The target was a bacterial 2-oxoacid:ferredoxin oxidoreductase subunit gamma.

Target sequence: MLIKTIFAGFGGQGVLMMGYLLAVAGMQEGRNVTYLPSYGAEMRGGTANCTVAISDEEIASPIASEPEYVVVMNKPSLIRFQNQVQSGGMIFINTSLVDMRPIRGDIEVCEVPANELALELGNERATNMVMLGAFVKRTGLVSLEAVKAAVKEVFLAKNPAFLEMNERALMKGFSYLDNDRRGKDAG

Starting minibinder sequence: EKGDGYFSAEAEFDKKTKKLTLGKASATDEEVKKAIKKLKKKMEKAGDNPFKAMRAFMDFLEEFQ

The two are predicted to dock like this:
């Protein structure tokens, strides 16, 4: 089955890194993967998005169908992408920066206060990892182990503190939705 | 949309061959177009290591953040 995910936000929110890690995890699981990052006219600090397609079958055509999953890190991305989510699909919203919800009754909305959760670990720069952890928990699209391996491959050569911080952030987001599959009864 | 400064590039991993290739790539900026050509060569130099090729792609993307 072909599953498509869009990650969208401002360029400085690590949107392309989230898609990259998902793509690498799919590769590590031996699946067909397409990773399609794009930038708008504002290359620095502007909008960014990426599409990741993962399939056990050959991906024979361009990514043309609507995504099953969309992750939005800011309000402009919610506005732009909310209507692209396939009926029965799921949208993940960074509620730290987004105070509105899609006008859709046919999709699931997963709310993650990603900036606050990253701040609880002492560094808001890991907000993207928190959201990715929540995504992995809720969707099961790739294994947690594959994503951890991808994180290690990216950050091992940079700084041991960056690796540890990003791993903690990933698990923070993963555990945030650990309370039941829907995450709504955490409190 | 056309006429806007933009960039897109597609990396494709084939599970049967275990190879990562750079598919369609387009950009409006001439310096970015040159960088894409350099990226293609770097990914080809990764040989049979798709993770090394993917890392080269990510390193390229980080230059534009």
């Amino acid at each position: 089955m072909l599953i498509k995910t869009i990650f969208a936000g401002f360029g400085g929110q690590g949107v392309l890194m989230m898609g990259y890690l998902l793509a690498v995890a799919g590769m590590q699981e031996g699946r067909n993967v397409t990773y399609l990052p794009s930038y708008g006219a504002e290359m620095r600090g502007g909008t960014a998005n990426c599409t990741v397609a993962i399939s056990d079958e050959e991906i024979a055509s361009p990514i043309a169908s609507e995504p099953e999953y969309v992750v939005v890190m800011n309000k402009p991305s919610l506005i732009r992408f909310q209507n692209q989510v396939q009926s029965g699909g799921m949208i993940f919203i960074n509620t730290s920066l987004v105070d509105m919800r899609p006008i859709r009754g046919d999709i699931e909305v997963c709310e993650v206060p990603a900036n606050e959760l990253a701040l609880e670990l002492g560094n808001e720069r890991a907000t993207n990892m928190v959201m990715l952890g929540a995504f992995v928990k809720r969707t099961g699209l790739v294994s947690l182990e594959a994503v951890k391996a991808a994180v290690k491959e990216v950050f091992l050569a940079k700084n041991p503190a960056f690796l540890e911080m990003n791993e903690r952030a990933l698990m923070k987001g993963f555990s945030y939705l650990d309370n039941d599959r829907r995450g709504k009864d955490a409190g | 949309e056309k006429g806007d400064g933009y960039f897109s590039a597609e990396a494709e991993f084939d599970k049967k061959t275990k190879k990562l290739t750079l598919g369609k790539a387009s950009a409006t900026d001439e310096e970015v177009k040159k960088a894409i050509k350099k990226l293609k060569k770097k990914m080809e130099k990764a040989g049979d290591n798709p993770f090394k090729a993917m890392r080269a792609f990510m390193d390229f993307l980080e230059e534009f953040q």

The structures and the effects of all substitutions were inferred from computational predictions, not measured.

## Variant 1: A11→L

A11, in the binder's first strand, made a backbone hydrogen bond with target Y35. The leucine variant was predicted to bind more tightly and became the template, the design on which further substitutions were made. L11 kept the hydrogen bond and also laid its side chain against Y35, so the gain probably came from adding hydrophobic contact to an existing strand pairing.

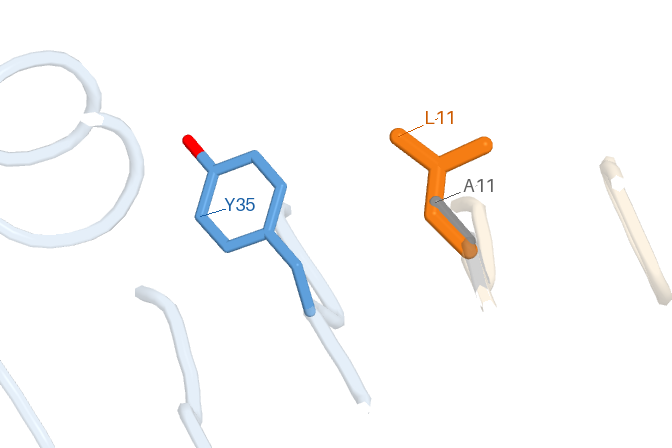
A11→L beside target Y35, with the old side chain gray, the new one orange and the target blue. Only one of the repeated predictions is pictured each time, with dashes for its possible hydrogen bonds; the text goes by what most predictions agree on, which may be fewer bonds.

## Variant 2: F13→Y

Further along that strand, F13 rested on target M27 and paired its backbone with target V33. Tyrosine was predicted to be neutral, and the template kept phenylalanine. Both contacts persisted, suggesting that the ring did the work and the hydroxyl added little.

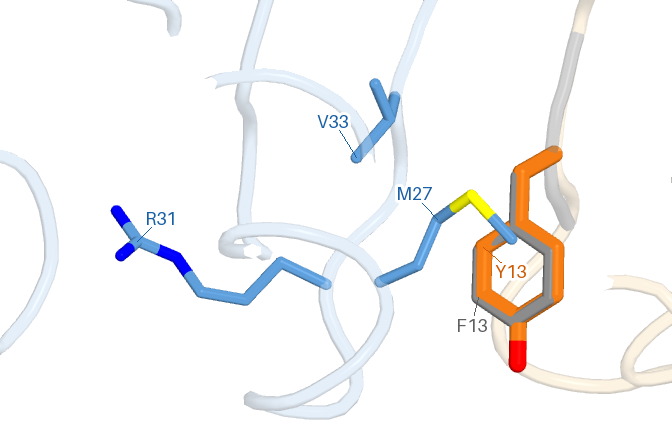
F13→Y with target M27, R31 and V33.

## Variant 3: L11→W/E12→M/F13→R

In the template, L11 lay against target Y35, E12 grazed target V33 and T34, and F13 met target M27. Replacing all three was predicted to be highly deleterious, and the set was dropped. The binder could no longer be placed reliably on the target. An oversized tryptophan or a charge in place of an aromatic ring might have disrupted the paired strand, but no substitution was isolated.

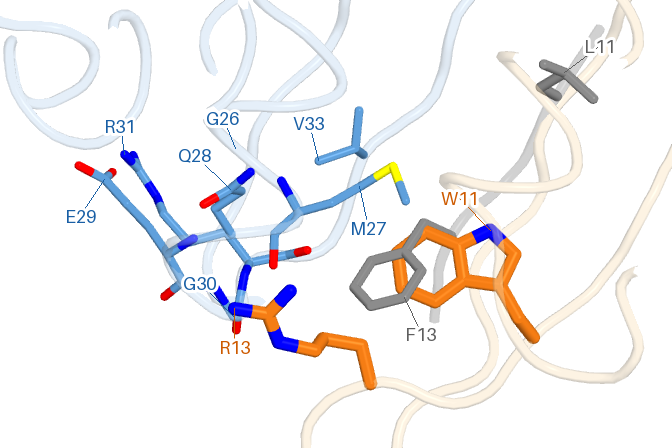
F13→R and L11→W overlaid on the template's pose, with target G26 through R31 and V33.

## Variant 4: E10→L

E10, also in the first strand, touched target T34, L36 and P62. This variant performed about like the template in silico and was not kept. Leucine retained the L36 and P62 contacts while binder E12 picked up T34, so the charge at position 10 seemed dispensable.

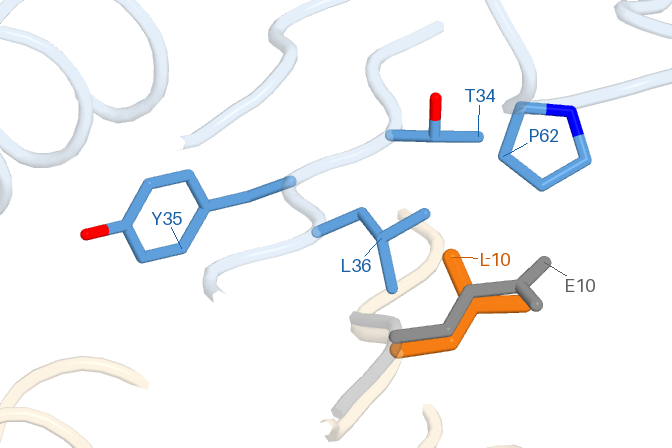
E10→L with target T34, Y35, L36 and P62.

## Variant 5: K15→R

K15, in the loop after the first strand, lay along target G30, R31 and N32. Its backbone hydrogen-bonded to N32, and its side chain to the backbone of target D56. Arginine left predicted binding essentially unchanged, so lysine stayed. R15 added a hydrogen bond to the G30 backbone, but either long, basic residue apparently served.

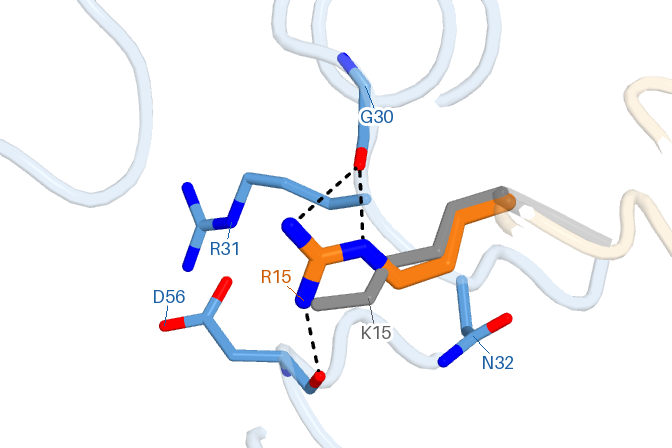
K15→R with target G30, R31, N32 and D56.

## Variant 6: D14→N

At the end of the first strand, D14 only brushed target N32. The amide was predicted to be harmless but no improvement, and was not adopted. N14 formed a hydrogen bond with target E58, which may have done little more than replace bonds to water.

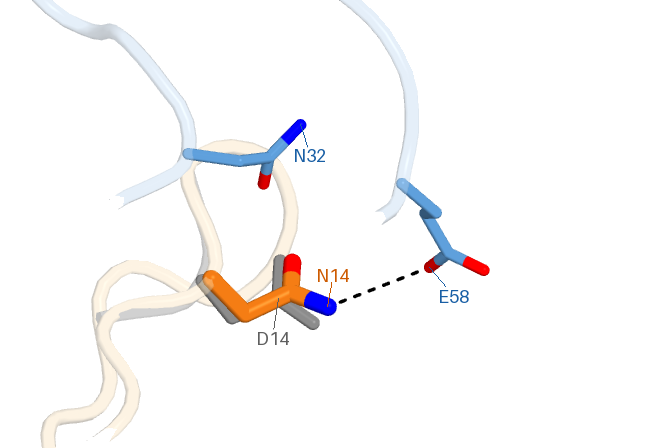
D14→N with target N32 and E58.

## Variant 7: F7→W/N49→D/M58→K

F7, in the first strand, contacted target Y39 and paired with its backbone. Loop residue N49 had no stable target contact, and M58, in the second helix, sat against target M17 and Y20. The combination outperformed the template in silico and replaced it.

W7 kept the Y39 interactions and extended to target L16 and P37. K58 retained methionine's contacts and added target V154, although it lay near the like charge of target K158. D49 still had no lasting partner. The larger ring's wider hydrophobic coverage was a plausible cause, but the three substitutions could only be credited together.

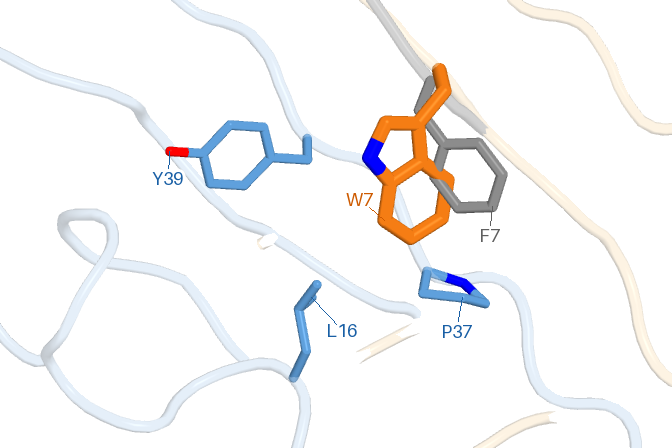
F7→W with target L16, P37 and Y39.

## Variant 8: L20→I

Binder L20, in the second strand, made only glancing contact with target M27. With isoleucine, the design was predicted to bind far more weakly and was discarded. The binder shifted, losing contacts from its E10 to target T34 and its F51 to target V24, plus the K15 backbone bond to target N32. Leucine may have supported the binder's own fold in a way that a β-branched side chain could not.

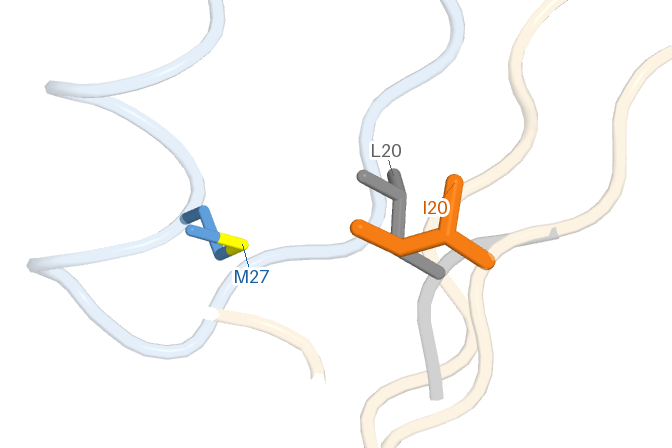
L20→I with target M27.

## Variant 9: G5→R/K15→R/D59→E

Loop residue G5 shared a backbone hydrogen bond with target A41, K15 engaged target G30 through N32 and D56, and D59 in the second helix had no consistent target contact. This variant badly underperformed in silico and was rejected. No reliable binding arrangement emerged, so contacts could not explain the loss. K15→R alone had been neutral on the previous template, which pointed tentatively to the other two substitutions or to the combination.

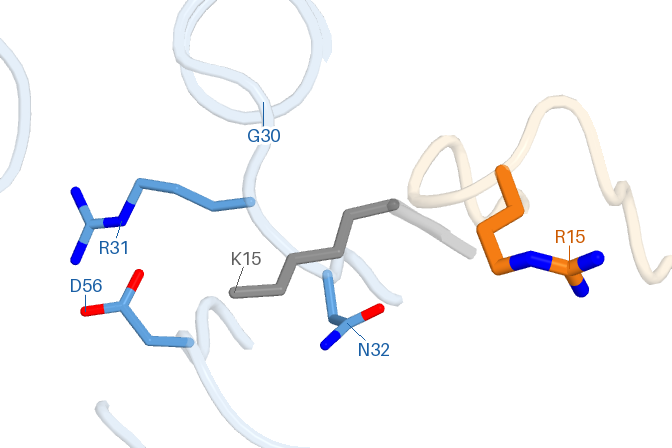
K15→R superimposed on the template's pose, with target G30, R31, N32 and D56.

## Variant 10: S8→T

S8, in the first strand, sat against target S38. The substitution was predicted to be neutral and was not carried forward. Threonine kept that contact and hydrogen-bonded to S38 and the backbone of target P37. As at position 14, the cost of shedding water may have offset the new bonds.

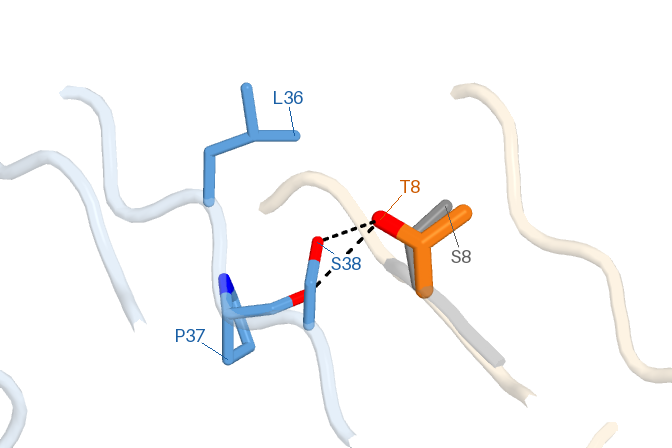
S8→T with target L36, P37 and S38.

## Variant 11: D4→N/F13→Y/K58→L

Loop residue D4 skimmed target A41, F13 met target M27 and V33, and K58 touched target M17, Y20 and V154. Together the substitutions were predicted to be harmless, without a gain, and the template stood. N4 had no persistent contact, while Y13 and L58 kept their predecessors' partners. Leucine also removed the charge near target K158, so the flat result hinted that nonpolar reach mattered more than charge at binder position 58.

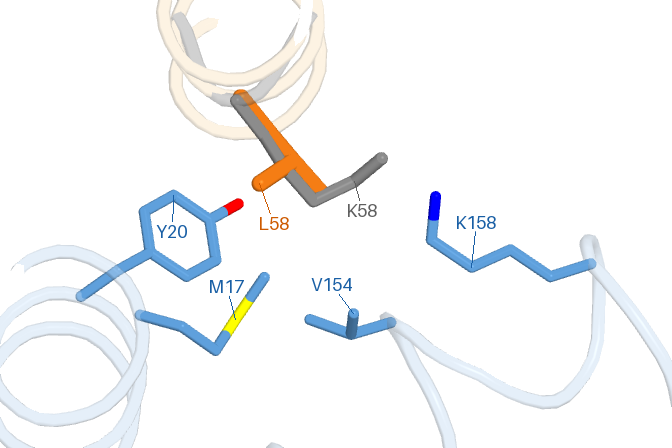
K58→L with target M17, Y20, V154 and K158.

## Variant 12: E10→S/L11→M/K15→I

E10 contacted target T34 and L36, L11 leaned on target Y35, and K15 reached past target G30 through N32 to D56. The variant was predicted to bind more weakly and was set aside.

S10 lost T34, and I15 could not hydrogen-bond to D56. M11 added target Y20, but binder F51 and M54 both lost target M27, and F51 also lost target V24. Either the missing polar bond or the looser helix packing could have contributed.

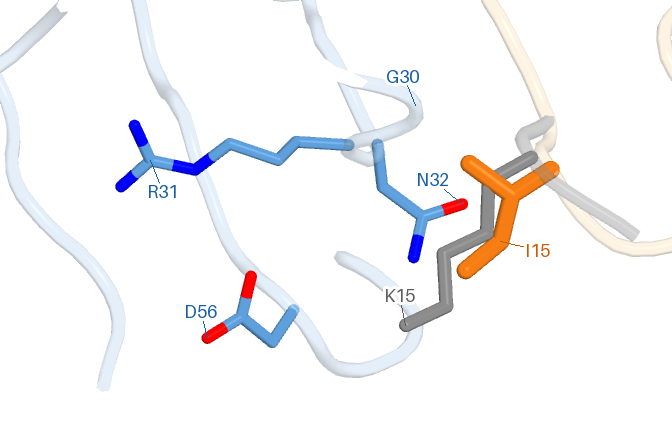
K15→I with target G30, R31, N32 and D56.

## Variant 13: S8→R/K58→Q/F64→Q

S8 touched target S38, K58 spanned target M17, Y20 and V154, and F64, near the binder's C-terminus, grazed target Y39. Predicted to be deleterious, the set was not kept. R8 and Q64 made much the same contacts as before, but Q58 lost M17 and binder Q65 lost Y39. Thinner coverage of these hydrophobic residues was a possible cause, though no single substitution could be blamed.

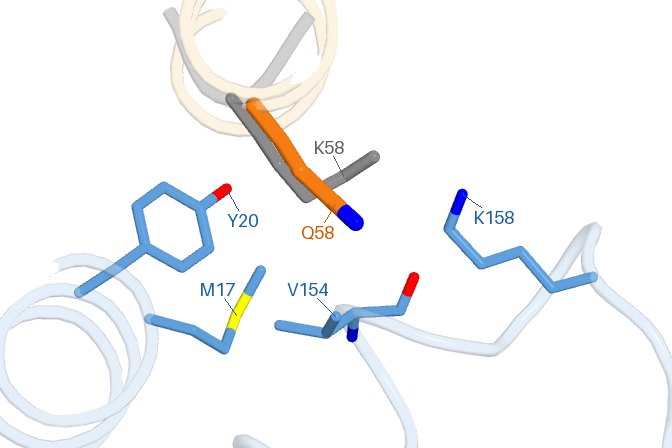
K58→Q with target M17, Y20, V154 and K158.

## Variant 14: K15→R

This substitution recurred alone on the template from variant 7, where K15 still contacted target G30 through N32 and D56. It was predicted to be neutral, and lysine remained. Arginine again bonded to the G30 and D56 backbones, making it an unlikely sole cause of the loss in variant 9.

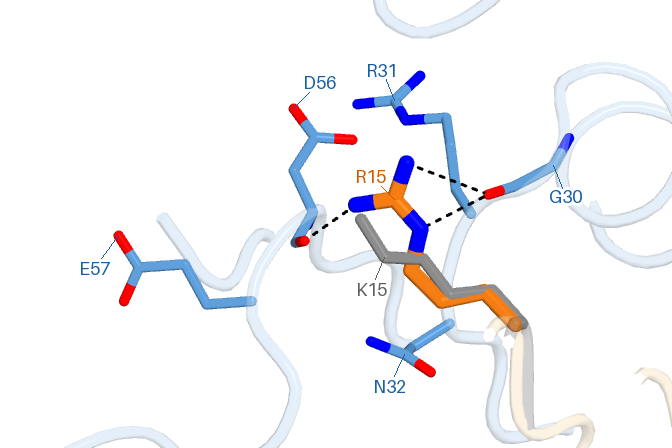
K15→R with target G30, R31, N32, D56 and E57.

## Variant 15: F13→Y

On the same template, F13 still lay on target M27 and paired with target V33. Tyrosine neither outperformed nor underperformed it in silico and was not retained. The contacts were unchanged, again suggesting that either ring fitted.

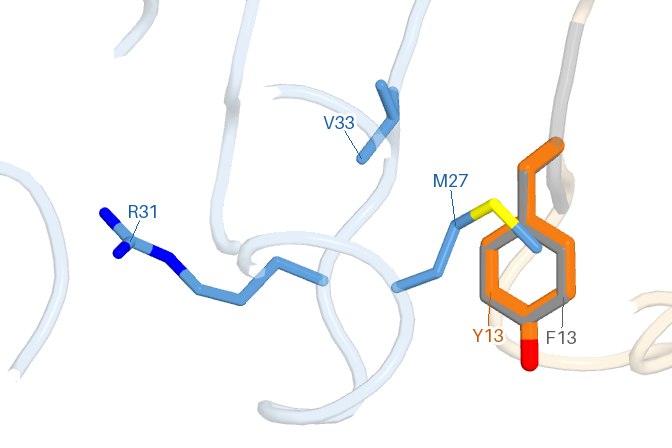
F13→Y beside target M27, R31 and V33.

## Variant 16: G5→K/E12→V/F13→Y

G5 paired with target A41, E12 lightly touched target V33 and T34, and F13 contacted target M27 and V33. Predicted binding hardly moved, so the template was unchanged. All three new residues preserved those interactions. Because K5 kept the backbone bond, simply losing glycine or gaining a positive charge there seemed insufficient to explain variant 9.

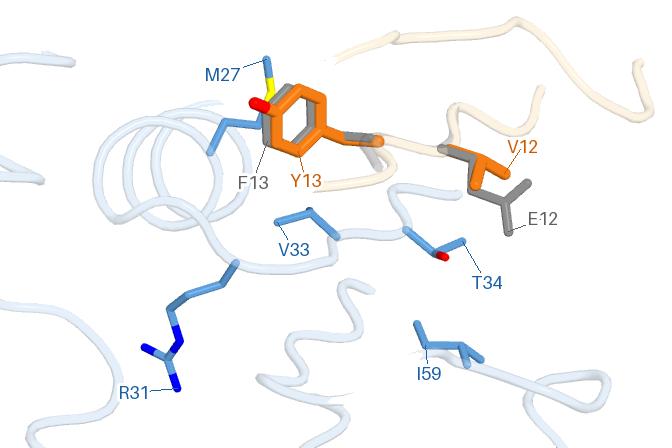
F13→Y and E12→V with target M27, R31, V33, T34 and I59.

## Variant 17: T28→E

T28 occupied a binder loop with no regular target contact. Glutamate was predicted to be neutral and was not adopted. It did not engage the target either, which probably explained the lack of effect.

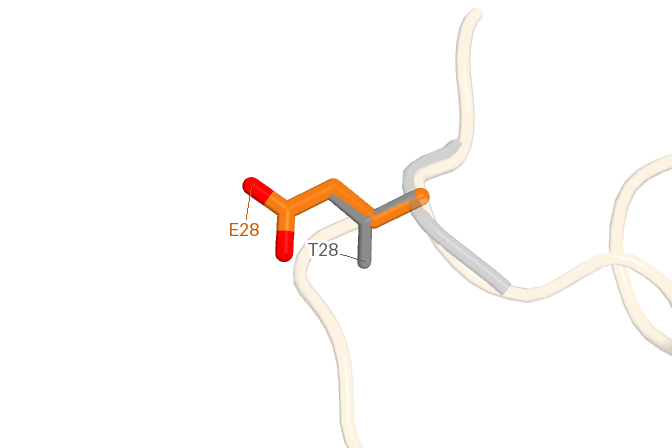
T28→E, with no target residue near enough to be drawn.

## Variant 18: L11→A/L20→T/F57→W

L11 rested on target Y35, L20 brushed target M27, and F57 in the second helix covered target Y35 and P37. The combination was predicted to be very harmful and was discarded.

A11 kept only its backbone bond, T20 still grazed M27, and W57 added target Y20, while binder E10 lost target T34. Reversing variant 1 and placing another β-branched residue at binder position 20 were both plausible causes. The effect of W57 could not be separated from theirs.

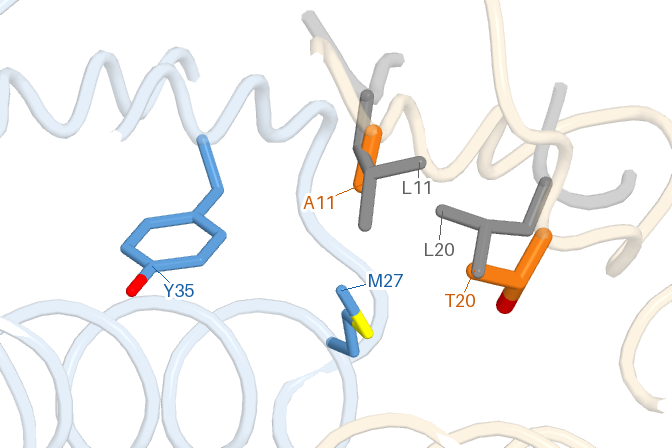
L11→A and L20→T with target M27 and Y35.

## The resulting design and what the target favored

The best design was variant 7, carrying F7→W/A11→L/N49→D/M58→K. It was predicted to bind far more tightly than the starting design, with a confidently modelled interface.

Final sequence: EKGDGYWSAELEFDKKTKKLTLGKASATDEEVKKAIKKLKKKMEKAGDDPFKAMRAFKDFLEEFQ

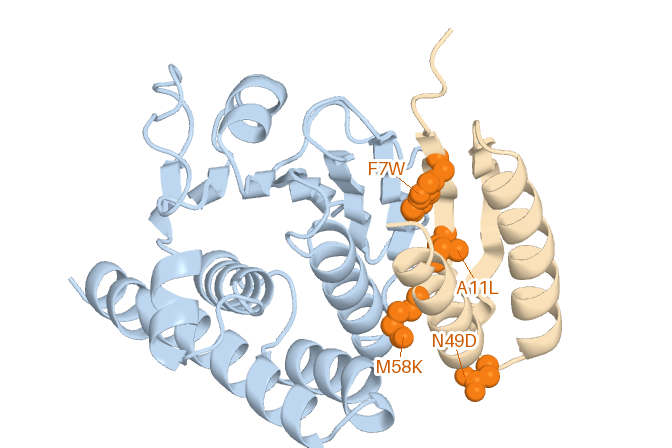
The final complex, with the target pale blue, the binder pale orange and side chains that differ from the start as orange spheres.

The predictions favored a binder that paired its backbone with target A41, Y39, P37, Y35 and V33, through positions 5, 7, 9, 11 and 13 respectively, and reinforced that pairing with hydrophobic side chains. Leucine at 11, against target Y35, had the clearest support. Position 13 accepted phenylalanine or tyrosine over target M27, and tryptophan at 7 belonged to a beneficial combination. At 15, lysine or arginine reached the backbone of target D56.

On the binder's second helix, F51, M54, F57 and L61 covered the hydrophobic surface around target Y20, V24, M27 and Y35. Position 58 appeared to suit a side chain with enough nonpolar length to reach target M17. Binder R55 and E62 formed modelled salt bridges with target E153 and K158, though neither was varied.

Extra hydrogen bonds from binder positions 8, 14 and 15 brought no predicted gain. The predictions favored keeping L20 despite its slight target contact, and disfavored β-branching there, crowding bulky and charged replacements into positions 11 to 13, and combinations that drew the helix off target M17, V24 or M27.